# Nanobody mutations at a mixed surface of RuvC

This site on RuvC, the bacterial crossover junction endodeoxyribonuclease, posed a problem of mixed chemistry. Its helices, strands and loops set oily side chains beside charged ones, so a binder had to cover the former without stranding the latter away from water or a partner. Nothing here was made or assayed; structures and binding effects alike were computed.

Target sequence: MAGKVKKILGIDPGFHRMGYGVIESIGSKIKMIDYGSTETSKTKSIGERILEISCVLREIIKKHQPDSLILEELFFFKNLKTAINVAQARGAIILVAEECCLPVVELTPLQVKQSVTGFGRAEKGQIQKMVKTLLNLKEIPKPDDAADALAIAIAGSSWVKYE

Starting nanobody: QVQLQESGGGLVQPGSSLRLSCAASGFTFSNSWMHWVRQAPGKGPEWVSSINPEGSDKNYATSVKGRFSISRDNPSKTLYLQMNSLRPEDSAVYYCAALEIIKDSDWTVVNQYRGQGTQVTVSS

Modelled complex:
Amino acid sequence: MAGKVKKILGIDPGFHRMGYGVIESIGSKIKMIDYGSTETSKTKSIGERILEISCVLREIIKKHQPDSLILEELFFFKNLKTAINVAQARGAIILVAEECCLPVVELTPLQVKQSVTGFGRAEKGQIQKMVKTLLNLKEIPKPDDAADALAIAIAGSSWVKYE
Amino acid sequence: QVQLQESGGGLVQPGSSLRLSCAASGFTFSNSWMHWVRQAPGKGPEWVSSINPEGSDKNYATSVKGRFSISRDNPSKTLYLQMNSLRPEDSAVYYCAALEIIKDSDWTVVNQYRGQGTQVTVSS
């Protein structure tokens, strides 16, 4: 039984660059709508960079009117400063989504990999190949953060039901 | 009714070879990415190998690269895994998995299937 069409926003809050991917989903069907990335200025304060991320995210939400925002859960980082910066970016993203009354769903890296490839311990290159295949794209999306965000969005269509 | 039926597992000594087969029916095999996934007791599923619908793009986990070979025969709807130079750490239940991809106008239909598995045990 087919459900309602859902618009799903996936976010990859990588170090210094936020990737985003937007898909539509209904039942077992998916379709790519948009993707991209935004870099924060390396010469600005963390607060200024968080504001940049927040402004871009509000624009994406306004443009696409998604039904949910999907984030990948944090995992261990070798560099503590990197982990702190990513956590701050994630906090800003979650706050913006809450202000927009947009449900936020977090998925593990394993859940994302399983949804896109059908198995849990996929390598990064395999995930990007499957994103291209599943969305019927001519090329693997660039930059990598955008491809990862599309993978997160696809995973959201598998794990999140709003029917 | 979708079916994936694995066979060819068994108990073998280290250094031996085995060939696994997976017979598929009830879905469009020729449009599916096919995978081998294994699961040892007390561990999560581990990806082993993948092959695209045409059979031209084959991928392997680092732990099996150079020892295992994936192939498919689309007319017979059969997936294969040739396992050479088997090691005790290769012991697991091996599952055949499919990711069926069907174009429907501007949409892509995505279906996932998994078999019951076949036991491979490598011990002295």

Numbering ran sequentially along each chain, not by an antibody scheme. Each trial mutated the incumbent, the best design so far. Residues belong to the nanobody unless marked as the target's.

## Trial 1: leucine 99 to methionine, threonine 108 to valine

In CDR3, the third binding loop, Leu99 touched target Thr117, while Thr108 hydrogen-bonded to the backbone of target Ile30 and Leu134. The predicted effect was neutral, and the incumbent stayed. Met99 additionally reached target Met130 and Leu134; Val108 kept only the backbone-to-backbone bond with target Ile30 of its two hydrogen bonds. Extra packing may have offset the lost hydroxyl.

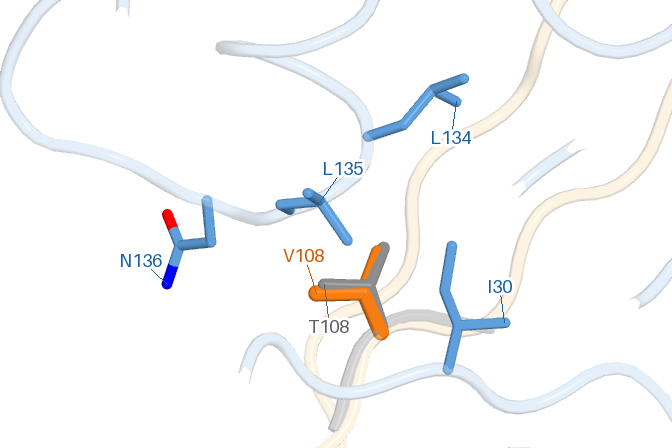
Threonine 108 (gray, old) to valine (orange, new) beside target Ile30 and Leu134 (blue). The close-ups each come from a single predicted structure, whose polar contacts are dashed; only those that persist from model to model count as bonds in the text.

## Trial 2: leucine 99 to phenylalanine, lysine 103 to arginine, threonine 108 to lysine

Leu99 and Thr108 rested on target Thr117 and Leu134, and CDR3's Lys103 hydrogen-bonded to target Asn136. The variant was far less likely to bind, by the model. No reliable complex emerged; crowding at 99 or charge at 108 may have interfered.

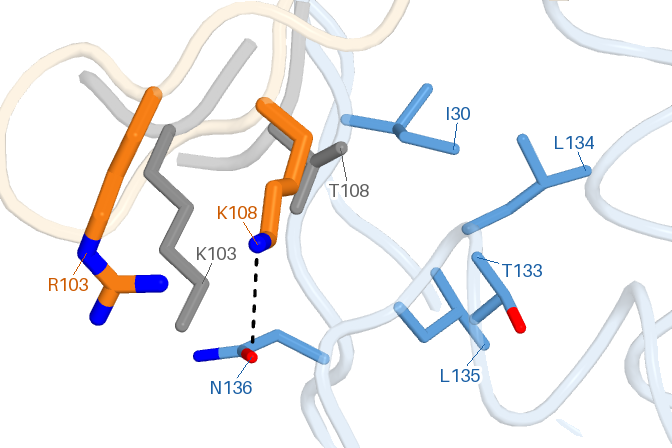
Threonine 108 to lysine and lysine 103 to arginine near target Leu134 and Asn136.

## Trial 3: lysine 103 to alanine, valine 109 to leucine, asparagine 111 to aspartate

These CDR3 residues contacted target Asn136, Lys29 and Ser28, respectively. The predicted effect was strongly negative. The nanobody could not be placed with confidence, leaving lost hydrogen bonds at 103 and 111 only a conjecture.

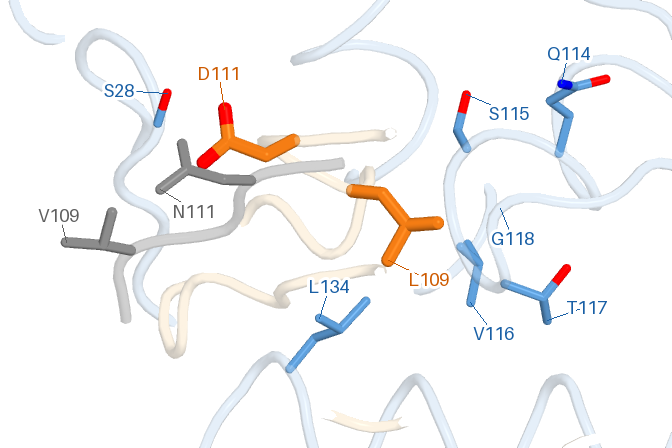
Valine 109 to leucine and asparagine 111 to aspartate, overlaid on the incumbent's pose, with target Ser28 and Leu134.

## Trial 4: tryptophan 33 to isoleucine, tryptophan 107 to valine, threonine 108 to valine

Trp33 in CDR1 leaned on target Met130. CDR3's Trp107 covered a patch around target Ile26 and Ile30, and Thr108 touched target Leu134. The mutations were predicted to diminish binding sharply. No trustworthy arrangement resulted, perhaps because too much packing surface disappeared.

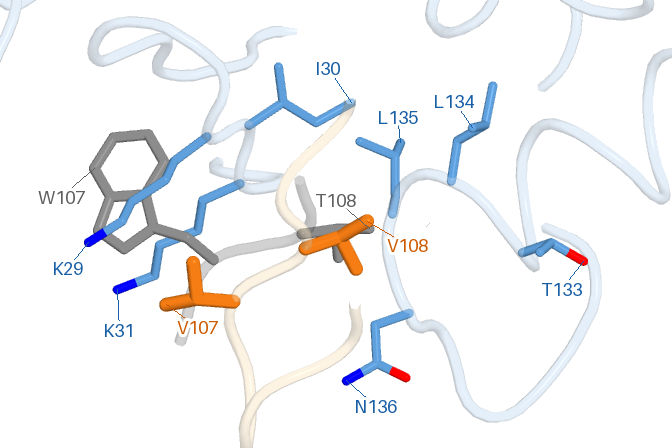
Threonine 108 and tryptophan 107, each to valine, near target Ile30 and Leu134.

## Trial 5: valine 110 to leucine, glutamine 112 to valine

Late in CDR3, Val110 nestled against target Ile30 and Leu134, while Gln112 grazed target Gln114, Ser115 and Gly118. Binding became much less likely, by the model. The geometry was too uncertain to explain why, though leucine may have been too long.

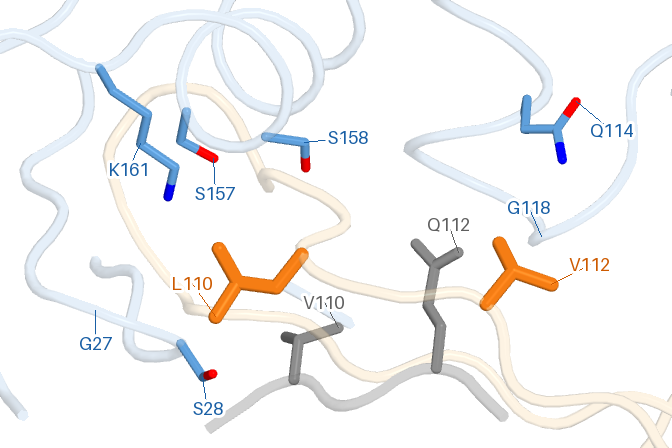
Valine 110 to leucine and glutamine 112 to valine, overlaid on the incumbent's pose, with target Ser28 and Gly118.

## Trial 6: lysine 103 to arginine, valine 109 to glycine

Lys103 hydrogen-bonded to target Asn136, and Val109 lay against target Lys29. The predicted effect was positive, and both mutations were carried forward. Arg103 still touched target Asn136 but hydrogen-bonded to the backbone of target Thr133. Gly109 made little contact, and Val110 lost its backbone bond to target Ser28. Arginine's reach or glycine's flexibility may have outweighed those losses.

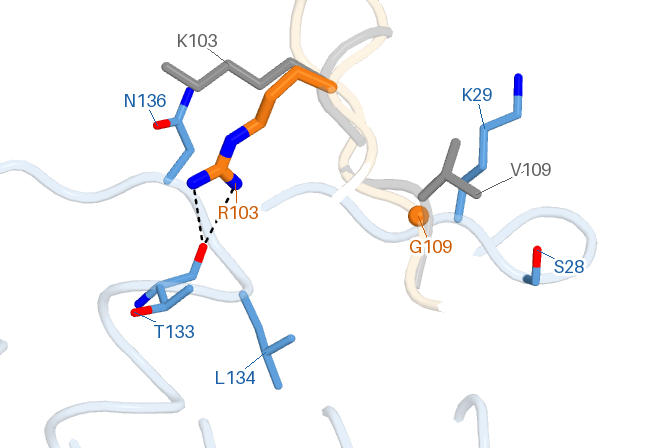
Lysine 103 to arginine and valine 109 to glycine with target Lys29, Thr133 and Asn136.

## Trial 7: tryptophan 33 to tyrosine, leucine 99 to aspartate

Trp33 and Leu99 met target Met130 and Thr117, respectively. The pair was predicted to diminish binding. Tyr33 hydrogen-bonded to target Thr133, and Asp99 only skimmed the surface, suggesting that the new bond could not repay the lost packing.

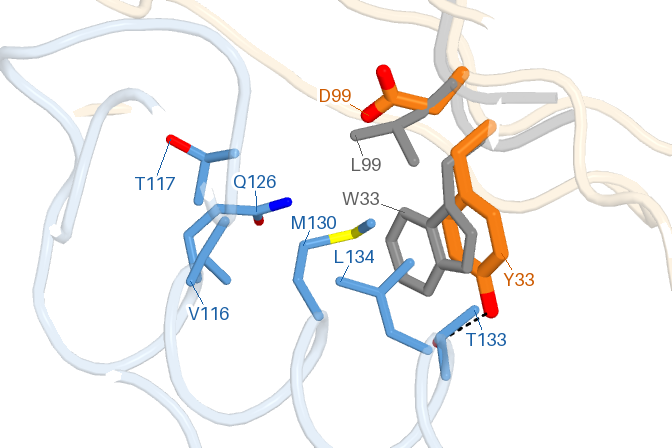
Tryptophan 33 to tyrosine and leucine 99 to aspartate near target Thr117, Met130 and Thr133.

## Trial 8: serine 50 to glutamine, arginine 103 to isoleucine, threonine 108 to isoleucine

Ser50 in CDR2 brushed target Phe119 and Gln126; Arg103 and Thr108 hydrogen-bonded to the backbone of target Thr133 and Leu134. The predicted effect was negative. Gln50 remained peripheral and Ile108 packed more widely, but both those bonds vanished, plausibly costing more than was gained.

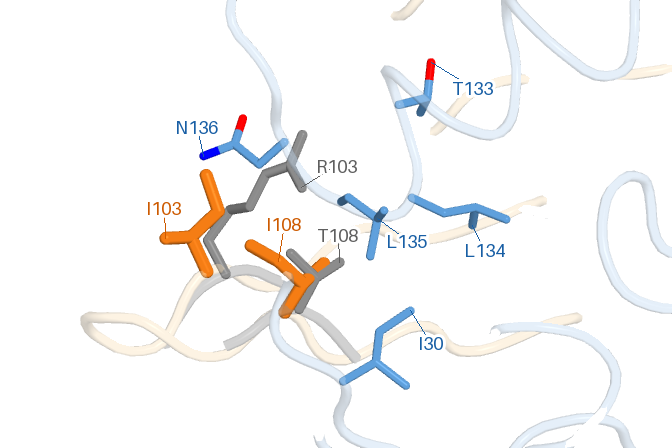
Threonine 108 and arginine 103, each to isoleucine, near target Thr133, Leu134 and Asn136.

## Trial 9: isoleucine 101 to valine, arginine 103 to lysine, tryptophan 107 to aspartate

CDR3's Ile101 and Arg103 contacted target Thr133, and Trp107 covered target Ile26 and Ile30. By the model, this variant was far less likely to bind. It had no dependable pose, possibly because aspartate is costly to bury against hydrocarbon.

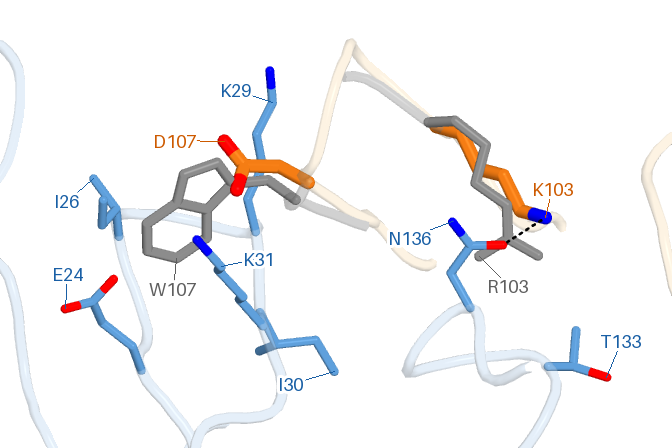
Tryptophan 107 to aspartate and arginine 103 to lysine with target Ile26, Ile30 and Thr133.

## Trial 10: leucine 99 to aspartate, tryptophan 107 to leucine, glutamine 112 to arginine

Leu99 touched target Thr117, Trp107 spread across the target's strands, and Gln112 scarcely reached target Gly118. Together the mutations were predicted to boost binding greatly, giving a new incumbent.

Leu107 kept contact with target Ile26, Lys29, Ile30 and Lys31, and Asp99 met target Met130. Arg112 hydrogen-bonded to the backbone of target Ser115 and Val116, while Asp106 gained a salt bridge to target Lys31. Compact packing and new polar bonds probably helped, but no mutation was tested alone, and Asp99 had also appeared in a losing variant.

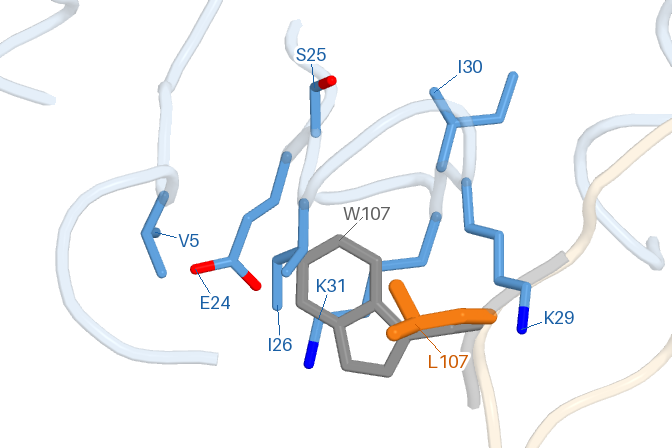
Tryptophan 107 to leucine against target Ile26, Lys29, Ile30 and Lys31.

## Trial 11: tryptophan 33 to threonine, leucine 107 to lysine

Trp33 now contacted target Lys129, Met130 and Thr133, and Leu107 covered the strand patch. The predicted effect was heavily negative. Thr33 hardly reached the target, and Lys107 formed a salt bridge with target Glu24 but sat near target Lys31. Lost packing and like-charge repulsion probably outweighed the bridge.

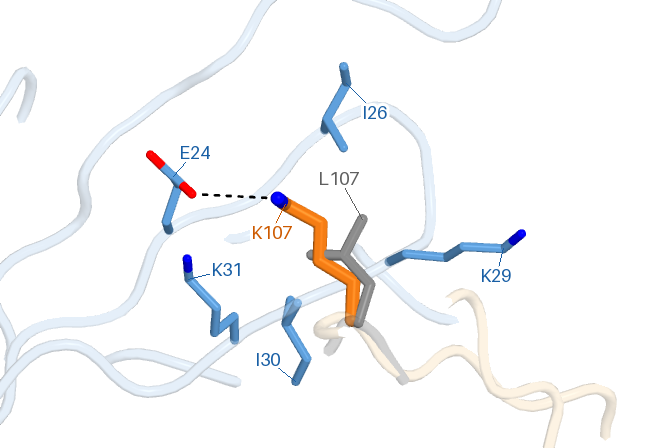
Leucine 107 to lysine among target Glu24, Ile26 and Lys31.

## Trial 12: aspartate 57 to serine, asparagine 59 to tyrosine, aspartate 99 to glutamate

In CDR2, Asp57 formed a salt bridge with target Lys129, and Asn59 hydrogen-bonded to target Gln126 and Lys129. Asp99 touched target Met130. Binding was predicted to diminish greatly. Ser57 lost steady contact, Tyr59 offered only packing, and Glu99 shifted to target Phe119. Dismantling the polar network was a likely cause.

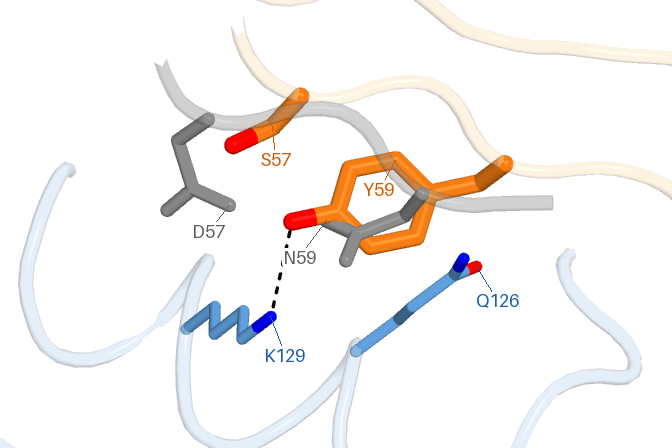
Asparagine 59 to tyrosine and aspartate 57 to serine near target Gln126 and Lys129.

## Trial 13: histidine 35 to leucine, leucine 107 to isoleucine, glycine 109 to aspartate

CDR1's His35 pressed on target Phe119, Leu107 covered the strands, and Gly109 grazed target Ser28 and Lys29. The model rated binding far less likely. Without a credible complex, the contacts offered no explanation.

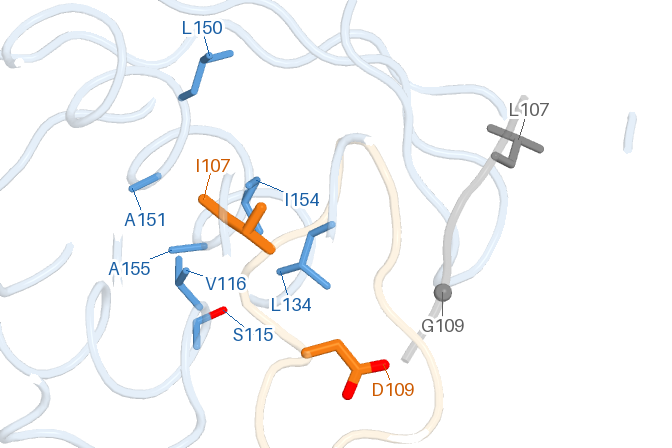
Leucine 107 to isoleucine and glycine 109 to aspartate, overlaid on the incumbent's pose, with target Val116, Leu134 and Ile154.

## Trial 14: aspartate 99 to glutamine, valine 110 to proline

Asp99 and Val110 rested on target Met130 and Leu134. The predicted effect was strongly negative. Yet Gln99 hydrogen-bonded to the backbone of target Thr117, and Pro110 retained its packing. The contacts explained little; proline's rigid ring may have strained the loop.

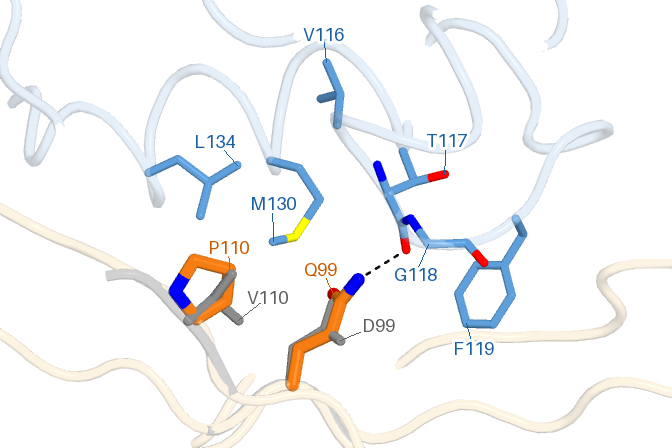
Aspartate 99 to glutamine and valine 110 to proline near target Thr117, Met130 and Leu134.

## Trial 15: aspartate 99 to asparagine, serine 105 to glycine, arginine 112 to glutamine

Asp99 touched target Met130, CDR3's Ser105 had no lasting contact, and Arg112 bonded to target Ser115 and Val116. The variant was more likely to bind, by the model, and became the incumbent. Asn99 kept its packing and added a hydrogen bond to the backbone of target Thr117. Gln112 retained the bond to target Ser115, while Gly105 stayed unengaged. Asparagine's amide can donate a hydrogen bond that aspartate cannot, which may have contributed.

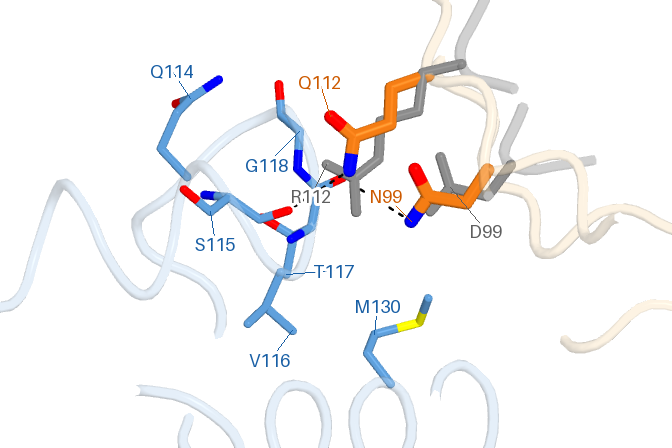
Arginine 112 to glutamine and aspartate 99 to asparagine with target Ser115, Thr117 and Met130.

## Trial 16: asparagine 59 to isoleucine, threonine 108 to tryptophan

Asn59 hydrogen-bonded to target Gln126, and Thr108 lay against target Ile30 and Leu134. The mutations were predicted to diminish binding severely. No convincing placement was found, perhaps reflecting a lost polar partner or excess bulk at 108.

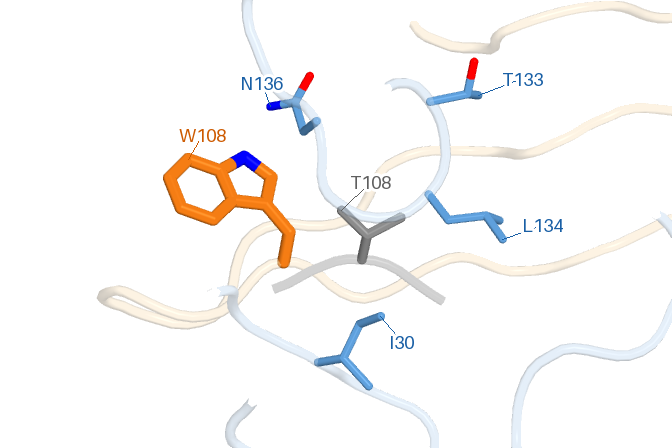
Threonine 108 to tryptophan near target Ile30 and Leu134.

## The resulting design and the target's preferences

The best design came from trial 15 and was far more likely to bind than the start, by the model. It carried Asn99, Arg103, Gly105, Leu107 and Gly109, with position 112 back at glutamine.

Final nanobody: QVQLQESGGGLVQPGSSLRLSCAASGFTFSNSWMHWVRQAPGKGPEWVSSINPEGSDKNYATSVKGRFSISRDNPSKTLYLQMNSLRPEDSAVYYCAANEIIRDGDLTGVNQYRGQGTQVTVSS

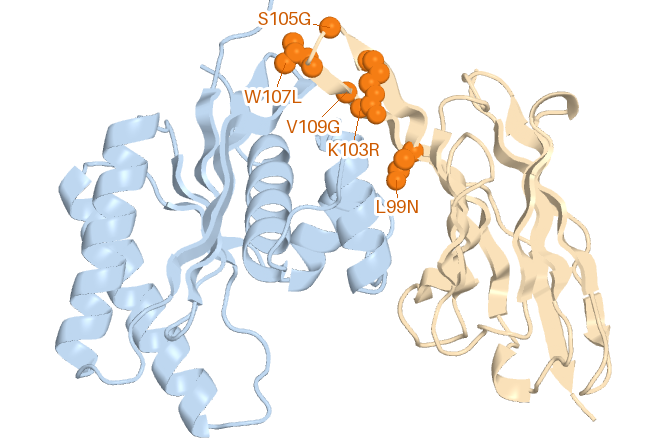
The final complex, with RuvC pale blue, the nanobody pale orange and side chains differing from the start as orange spheres.

Because mutations came in groups, preferences at single positions remained inferences. The predictions favored packing in three places: His35 with framework Val37 and Trp47 around target Phe119, the large Trp33 ring over target Met130, and nonpolar Leu107 and Val110 against the target's strands and its Leu134.

Around these, they favored acidic residues at 57, 104 and 106, facing target Lys129, Lys29 and Lys31, respectively. Hydrogen-bond donors at 99, 103 and 112 suited the target's backbone, as did Asn59 for target Gln126, while compact Thr108 paired its backbone with target Ile30.

The predictions went against combinations that shrank Trp33, put charge at 107, stripped the polar contacts at 57 and 59, placed lysine or tryptophan at 108, or replaced Val110 with leucine or proline.